Designing a minibinder against a YkgJ family cysteine cluster protein

The surface in question is a patch of loops, strands and a little helix on a YkgJ family cysteine cluster protein from a Gammaproteobacteria bacterium. The binder is a helical protein of 66 residues. Every structure and binding outcome here is computed, not measured.

Target: MNNPAFPSIDITTETITDNKCERCTNSTCCTYVTQQIDVPRSKYSFEILLWQVSHQGVGVYKDEDGWFVIFDTPCSHLEVDGRCGIYEDRPAICRTHENDFCEYDAPAEDGFDLYFPDYPTLLAYCKNRFRKWSTGNPAPA

Starting design: SEMIRMAMELVEGLNEQQLDDVIVELINQVPDDDAYDRFYAKFDRARTIQQYKDLIEEIMEYLEAQ

Backbone model:
């Protein structure tokens, strides 16, 4: 696929309300999805994660709830003005995210214990975690 | 030994992620490559909290004997 670009959402909203989603102008929570994964322990599990983060917009993080793969991809309901086109009909997980700590309050990365946005960062972690990582797996250029 | 028994009392209070972290730290201290590989294979197959705790104790007994 040729270099798909995520839109840069820098839209100033004129509406002032008590709802933090209505004041949010960058719509960061609508620009990614996450998938919880089983705790990776083996070299093989980490090789799979290295393969996944080799893709643009794919990262891995760990927080107090566990390990996740995170995908940078804009929601199909995200409008050019930064609002959700189905706000009143949002899935439950989106409504729960609004009521909890979210990206309006602080960047999502502030909650991560470990964060691997790309191949080099995850590879460095693997080499530190596994004494013999490099014996069978050459470092990428 | 007494040190292992005391350590296992502390391990009893740990959640799964904490147990995982302890196992990784202990395995990385194993000096013999064959033992390292055997412990990691057991770790990769472990599925229950009790299996994690049993593995921690086994690694600690191995390290104490070194």
């Amino acid at each position: 696929m040729n270099n798909p670009a995520f839109p840069s959402i820098d839209i100033t909203t004129e509406t002032i309300t008590d709802n933090k989603c209505e004041r949010c102008t960058n719509s960061t929570c609508c620009t990614y999805v996450t998938q919880q994964i089983d705790v990776p322990r083996s070299k093989y599990s980490f090789e799979i994660l290295l393969w996944q983060v080799s893709h643009q917009g794919v990262g891995v993080y760990k927080d107090e709830d566990g390990w996740f793969v995170i995908f940078d991809t804009p929601c199909s309901h995200l409008e050019v003005d930064g609002r959700c086109g189905i706000y009143e009909d949002r899935p439950a997980i989106c409504r729960t995210h609004e009521n909890d700590f979210c990206e309006y309050d602080a960047p999502a990365e502030d909650g991560f214990d470990l964060y691997f946005p790309d191949y080099p960062t995850l590879l460095a972690y693997c080499k530190n975690r596994f004494r013999k990582w490099s014996t069978g797996n050459p470092a990428p250029a | 030994s007494e040190m292992i028994r005391m350590a296992m009392e502390l391990v009893e209070g740990l959640n799964e992620q904490q147990l995982d972290d302890v196992i990784v730290e202990l395995i990385n201290q194993v000096p013999d490559d064959d033992a390292y590989d055997r412990f990691y294979a057991k770790f990769d197959r472990a599925r229950t909290i009790q299996q994690y705790k049993d593995l921690i104790e086994e690694i600690m007994e191995y390290l104490e004997a070194q």

Each round mutates the working design, the best so far, and is judged against it. The starting design has no reliable placement on the target.

Round 1. Problem: Loop residue Pro31 has no established contacts. Predict the outcome of P31D on complex formation. Solution: It is predicted to be unaffected. Asp31 only grazes target Arg131, apparently too little to matter, and the mutation is set aside.

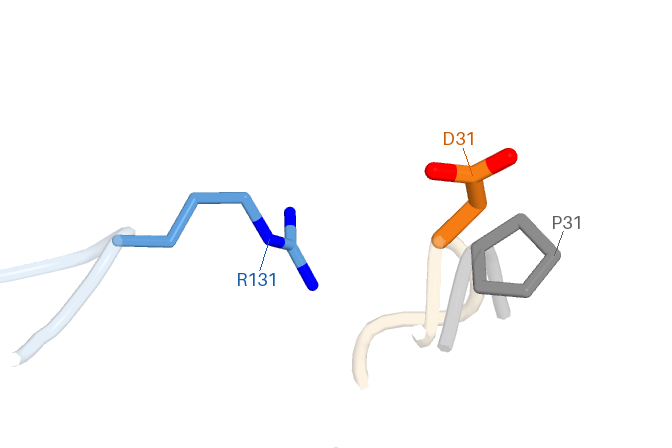
P31D beside target Arg131, with the old side chain gray, the new one orange and the target blue. Dashes in these pictures mark polar contacts in a single prediction; some don't hold up in repeat predictions, and the text doesn't count them.

Round 2. Problem: Q17M and N28D lie in helix 2, D32N in a loop and D37F in helix 3, all without established contacts. Is this variant a stronger binder? Solution: No, it is predicted to be weaker, and is dropped. Its placement remains uncertain, so no contact explains the decline.

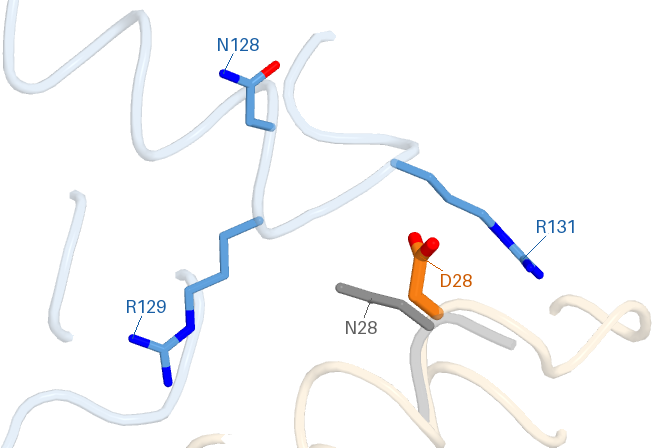
N28D with target Asn128, Arg129 and Arg131.

Round 3. Problem: Gln17 has no known partner. Should I expect Q17N alone to leave binding intact, or change it? Solution: Expect a change for the better, so Asn17 joins the working design. It hydrogen-bonds to the backbone of target Asp63 and Glu64. The shorter amide probably sits at a suitable distance to anchor helix 2.

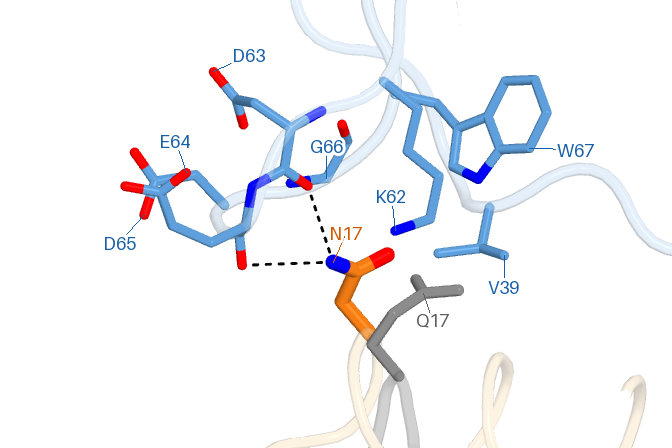
Q17N with target Val39 and Lys62 through Trp67.

Round 4. Problem: N17Y replaces the amide bonded to that backbone. Does the binder attach better than before? Solution: No, it is predicted to attach about as before, and Asn17 stays. Tyr17 hydrogen-bonds to target Gln36 and the Asp65 backbone, and rests against target Val39, Asp65 and Gly66. These gains may just offset the original bonds and a lost salt bridge from binder Glu16 to target Arg41.

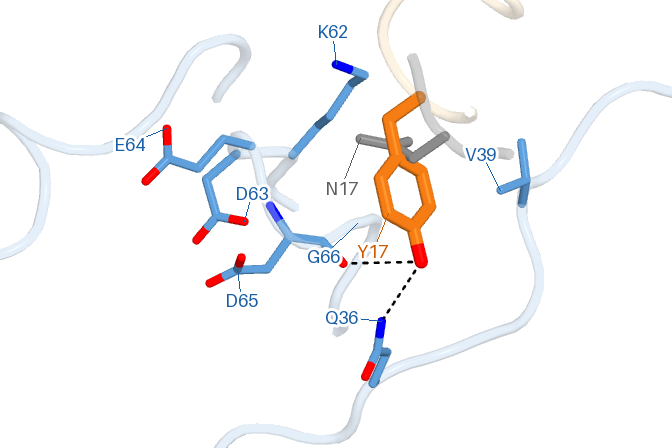
N17Y with target Gln36, Val39 and Lys62 through Gly66.

Round 5. Problem: Asp20 in helix 2 lies against target Val39 and forms a salt bridge with target Arg41. How does D20S fare? Solution: It is predicted to fare better, and is kept. Ser20 only brushes Val39, while binder Glu16 now meets Val39 and binder Asp33 leans on target Lys132. Binder residues 16, 20, 40 and 52 all lose contacts with Arg41, so the gain is not obvious; a smaller side chain may let the helix settle.

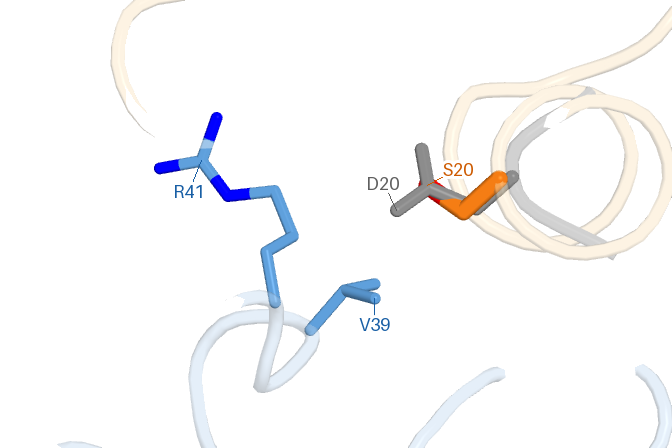
D20S with target Val39 and Arg41.

Round 6. Problem: Glu12 in helix 1 makes no lasting target contact. Is E12A a good or bad idea for binding? Solution: Neither; predicted binding holds steady, and Glu12 stays. Ala12 also misses the target. The packing that binder Glu16 and Asp33 just gained disappears at no evident cost.

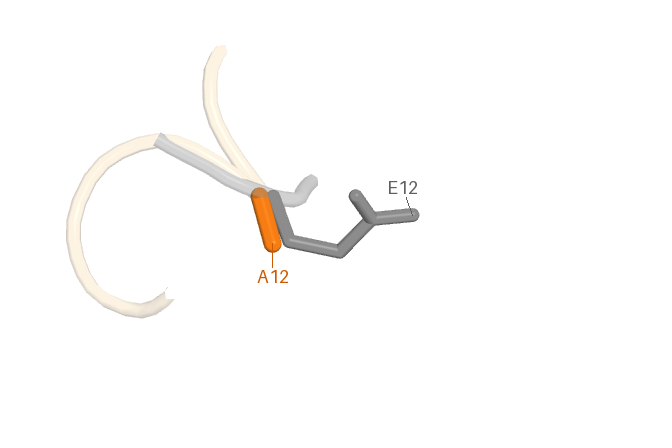
E12A, with no target residue near enough to draw.

Round 7. Problem: Asn17 holds the target's Asp63 to Gly66 turn. In helix 3, Asp33 pairs with target Arg131 and Lys132, Asp37 with Lys132, and Tyr40 contacts target Arg129 and Phe130. Predict the outcome of N17K, D33L, D37E and Y40F together. Solution: Complex formation is predicted to be strongly disfavoured, and the set is dropped. No reliable placement remains. Several polar anchors change at once, so none can be singled out.

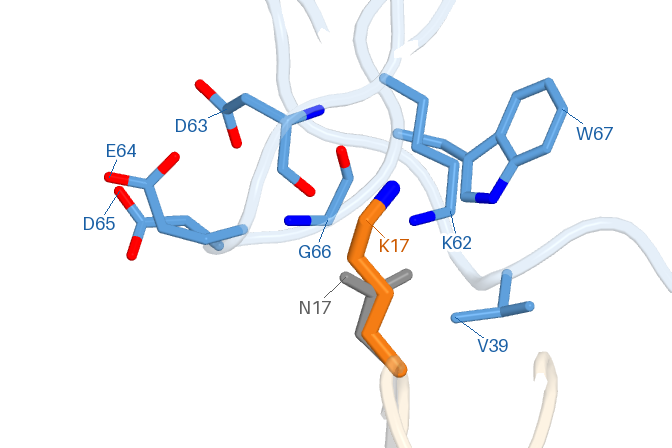
N17K laid onto the earlier design's pose, with target Val39 and Lys62 through Trp67.

Round 8. Problem: Ile27 skims target Arg131, Phe43 packs and hydrogen-bonds with target Arg41, Asp44 skims Arg41 and target Ser42, and Arg47 sits near Arg41's like charge. Is the I27A, F43M, D44N, R47W variant a stronger binder? Solution: No, it is predicted to be weaker, with no dependable pose, and is discarded. Lost packing could outweigh any relief of repulsion, but the effects cannot be separated.

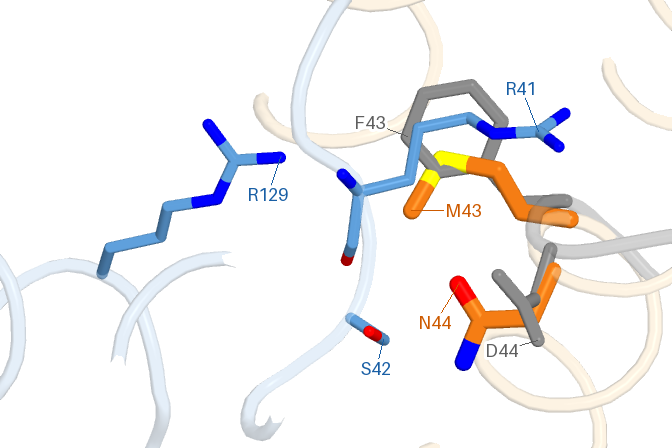
F43M and D44N with target Arg41, Ser42 and Arg129.

Round 9. Problem: Asp33 forms salt bridges with target Arg131 and Lys132. Should I expect D33Y to leave binding intact, or change it? Solution: Expect a change for the worse, so Asp33 stays. Tyr33 lies against both residues, and binder Tyr36 gains a hydrogen bond to the target Arg129 backbone. Neither seems to replace a negative charge between two positive ones.

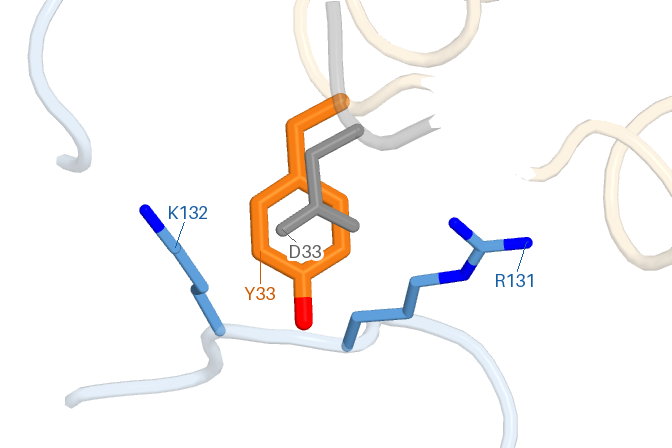
D33Y with target Arg131 and Lys132.

Round 10. Problem: Tyr36 in helix 3 rests on target Arg131 and hydrogen-bonds to its backbone. After Y36F, does the binder attach better? Solution: No, it is predicted to attach less well, and Tyr36 stays. Phe36 packs against target Phe130 and Arg131 but lacks the hydrogen bond, suggesting that the hydroxyl matters. Binder Glu16 also leaves target Val39.

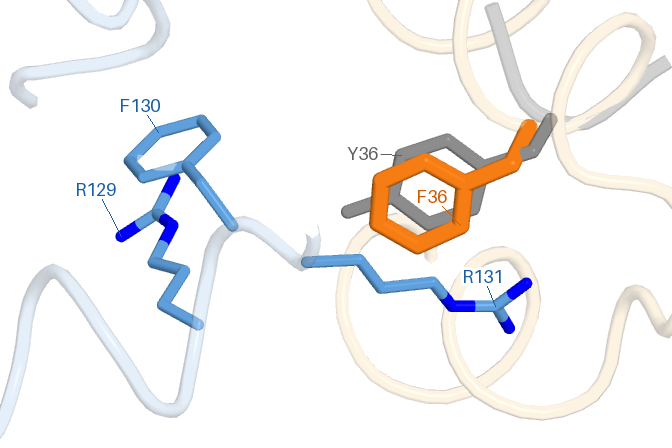
Y36F with target Arg129, Phe130 and Arg131.

Round 11. Problem: Ser20 lightly touches target Val39. How does S20M fare? Solution: It is predicted to fare worse, and is dropped. Met20 presses against Val39, but binder Glu16 loses that contact and binder Asn17 loses target Gly66. The longer side chain probably props its neighbours away.

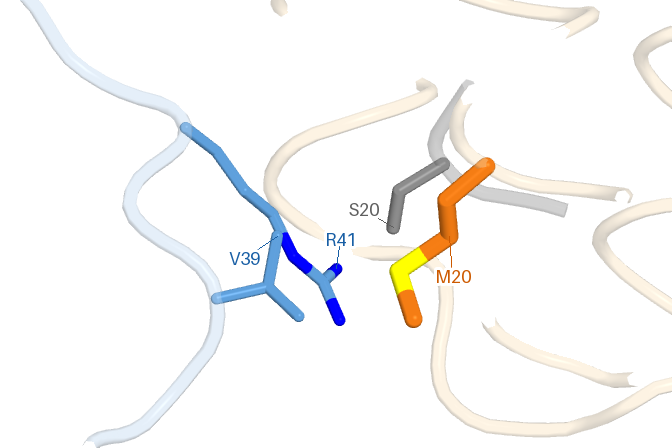
S20M with target Val39 and Arg41.

Round 12. Problem: Asn17 bonds to the target's Asp63 and Glu64 backbone and lies against Asp65 and Gly66. Is N17W a good or bad idea? Solution: A bad one for predicted binding, so Asn17 stays. Trp17 contacts target Val39, Lys62, Trp67 and Leu114, and the binder shifts. Binder Asn28 gains bonds to the target backbone, but binder Asp21 loses its salt bridge to Lys62 and Tyr36 its bond to target Arg131. Tyrosine was tolerated here; the larger ring seems to force a poorer fit.

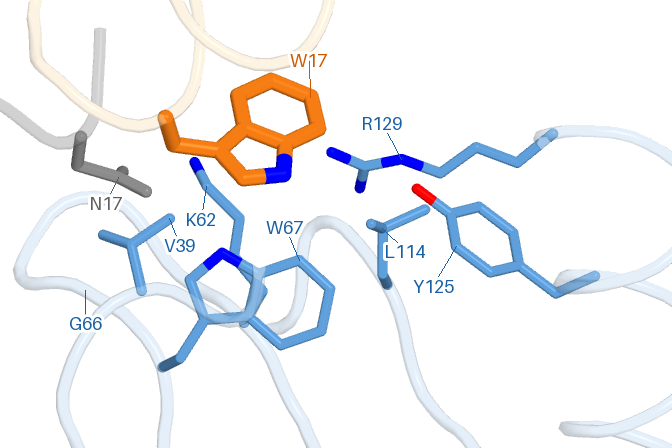
N17W with target Val39, Lys62, Trp67 and Leu114.

Round 13. Problem: Tyr36 offers target Arg131 both a ring and a hydrogen bond. Predict the outcome of Y36N. Solution: Complex formation is predicted to be strongly disfavoured, and the mutation is dropped. The binder has no reliable placement. Asparagine is short and ringless, and its larger penalty than phenylalanine suggests that the ring matters too.

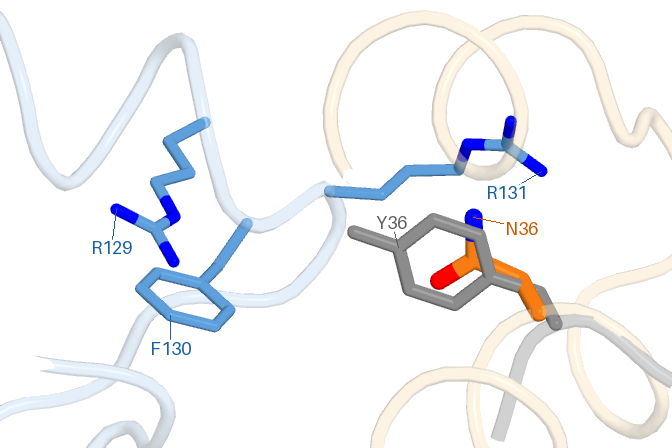
Y36N with target Arg129, Phe130 and Arg131.

Round 14. Problem: Tyr40 hydrogen-bonds to target Arg129 and rests on target Phe130. Is the Y40Q variant a stronger binder? Solution: Yes, it is predicted to be far stronger, and becomes the working design. Gln40 keeps both contacts and adds a hydrogen bond to the target Arg41 backbone. Its flexible amide can both donate and accept, which probably lets it link two stretches of the target.

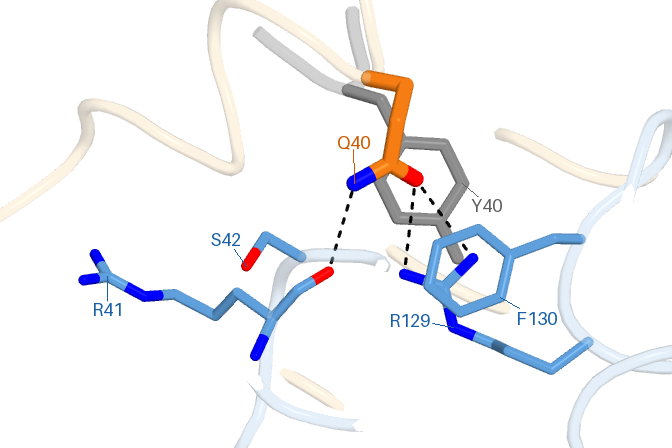
Y40Q with target Arg41, Ser42, Arg129 and Phe130.

Round 15. Problem: Val24 in helix 2 sits against target Arg129. Should I expect V24R to leave binding intact, or change it? Solution: Expect a large change for the worse, so Val24 stays. Arg24 still touches Arg129 but brings a like charge, and binder Gln40 loses its bond to that residue. Repulsion is the likely cause.

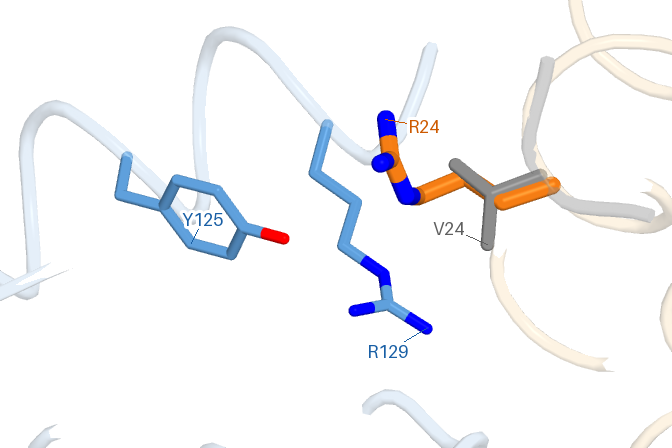
V24R with target Tyr125 and Arg129.

Round 16. Problem: Loop residue Asn15 grazes target Glu64, and Ile27 grazes target Arg131. In helix 4, Ile49 has no steady contact and Tyr52 grazes target Arg41. After N15R, I27L, I49L and Y52L, does the binder attach better? Solution: Yes, it is predicted to, and all four are kept. Arg15 forms a salt bridge with target Asp65 and the Leu27 backbone bonds to Arg131, while the helix 4 contacts are unchanged. Binder Glu16 regains its bridge to Arg41, and binder Gln18 bonds to the Glu64 backbone. These polar links plausibly help, though no single mutation can be credited.

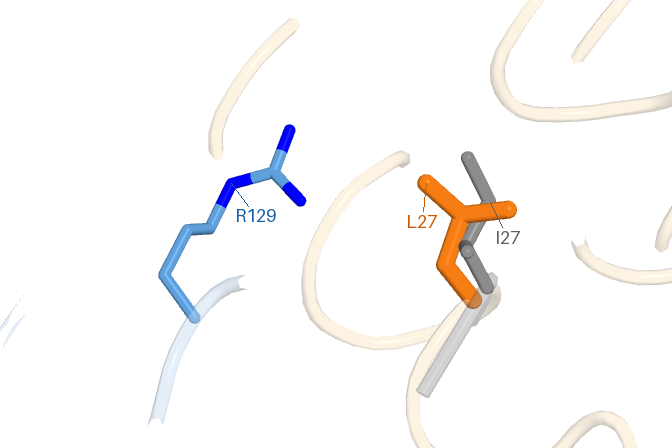
I27L with target Arg129.

Round 17. Problem: Ser20 brushes target Val39, Asn28 target Arg129 and Arg131, and Asp32 Arg131, while the Ala46 backbone bonds to target Arg41. How does the S20R, N28L, D32N, A46D variant fare? Solution: It is predicted to fare far worse, with no dependable pose, and is dropped. A long, positive Arg20 near Arg41 is one suspect, but it is not tested alone.

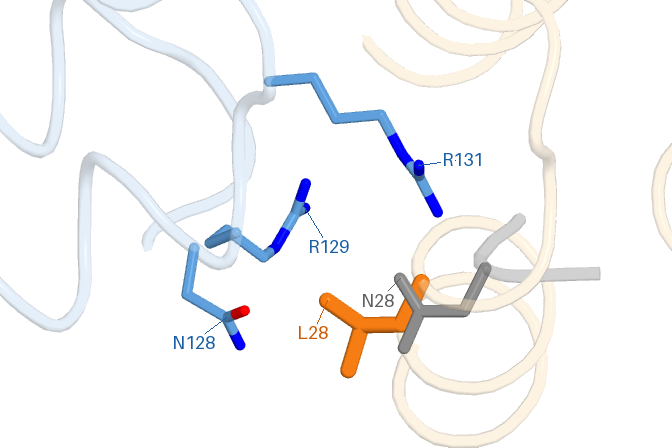
N28L with target Asn128, Arg129 and Arg131.

The best design comes from round 16 and carries N15R, Q17N, D20S, I27L, Y40Q, I49L and Y52L. It is predicted to bind far better than the start, with a confidently modelled interface.

Final design: SEMIRMAMELVEGLRENQLSDVIVELLNQVPDDDAYDRFQAKFDRARTLQQLKDLIEEIMEYLEAQ

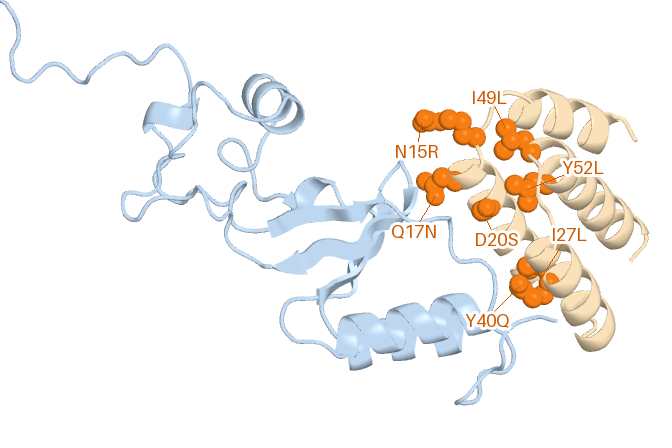
The final complex, with the target pale blue, the binder pale orange and side chains that differ from the start as orange spheres.

The predictions favor a binder that matches this target's charges and hydrogen-bonds to its exposed backbone. At the target's acidic turn, they favor asparagine at binder position 17, with tyrosine tolerated. Binder Arg15, Glu16 and Asp21 pair with target Asp65, Arg41 and Lys62, and a small serine suits position 20 beside target Val39.

Along target Arg129 to Lys132, they favor an uncharged residue such as valine at binder position 24, an acid at 33, and tyrosine's ring and hydroxyl at 36. Glutamine at 40 links target Arg129 to the Arg41 backbone, with binder Phe43 packed against Arg41. They disfavor tryptophan at 17, bulk at 20, positive charge at 24, and giving up the polar bonds at 33 or 36 for packing alone.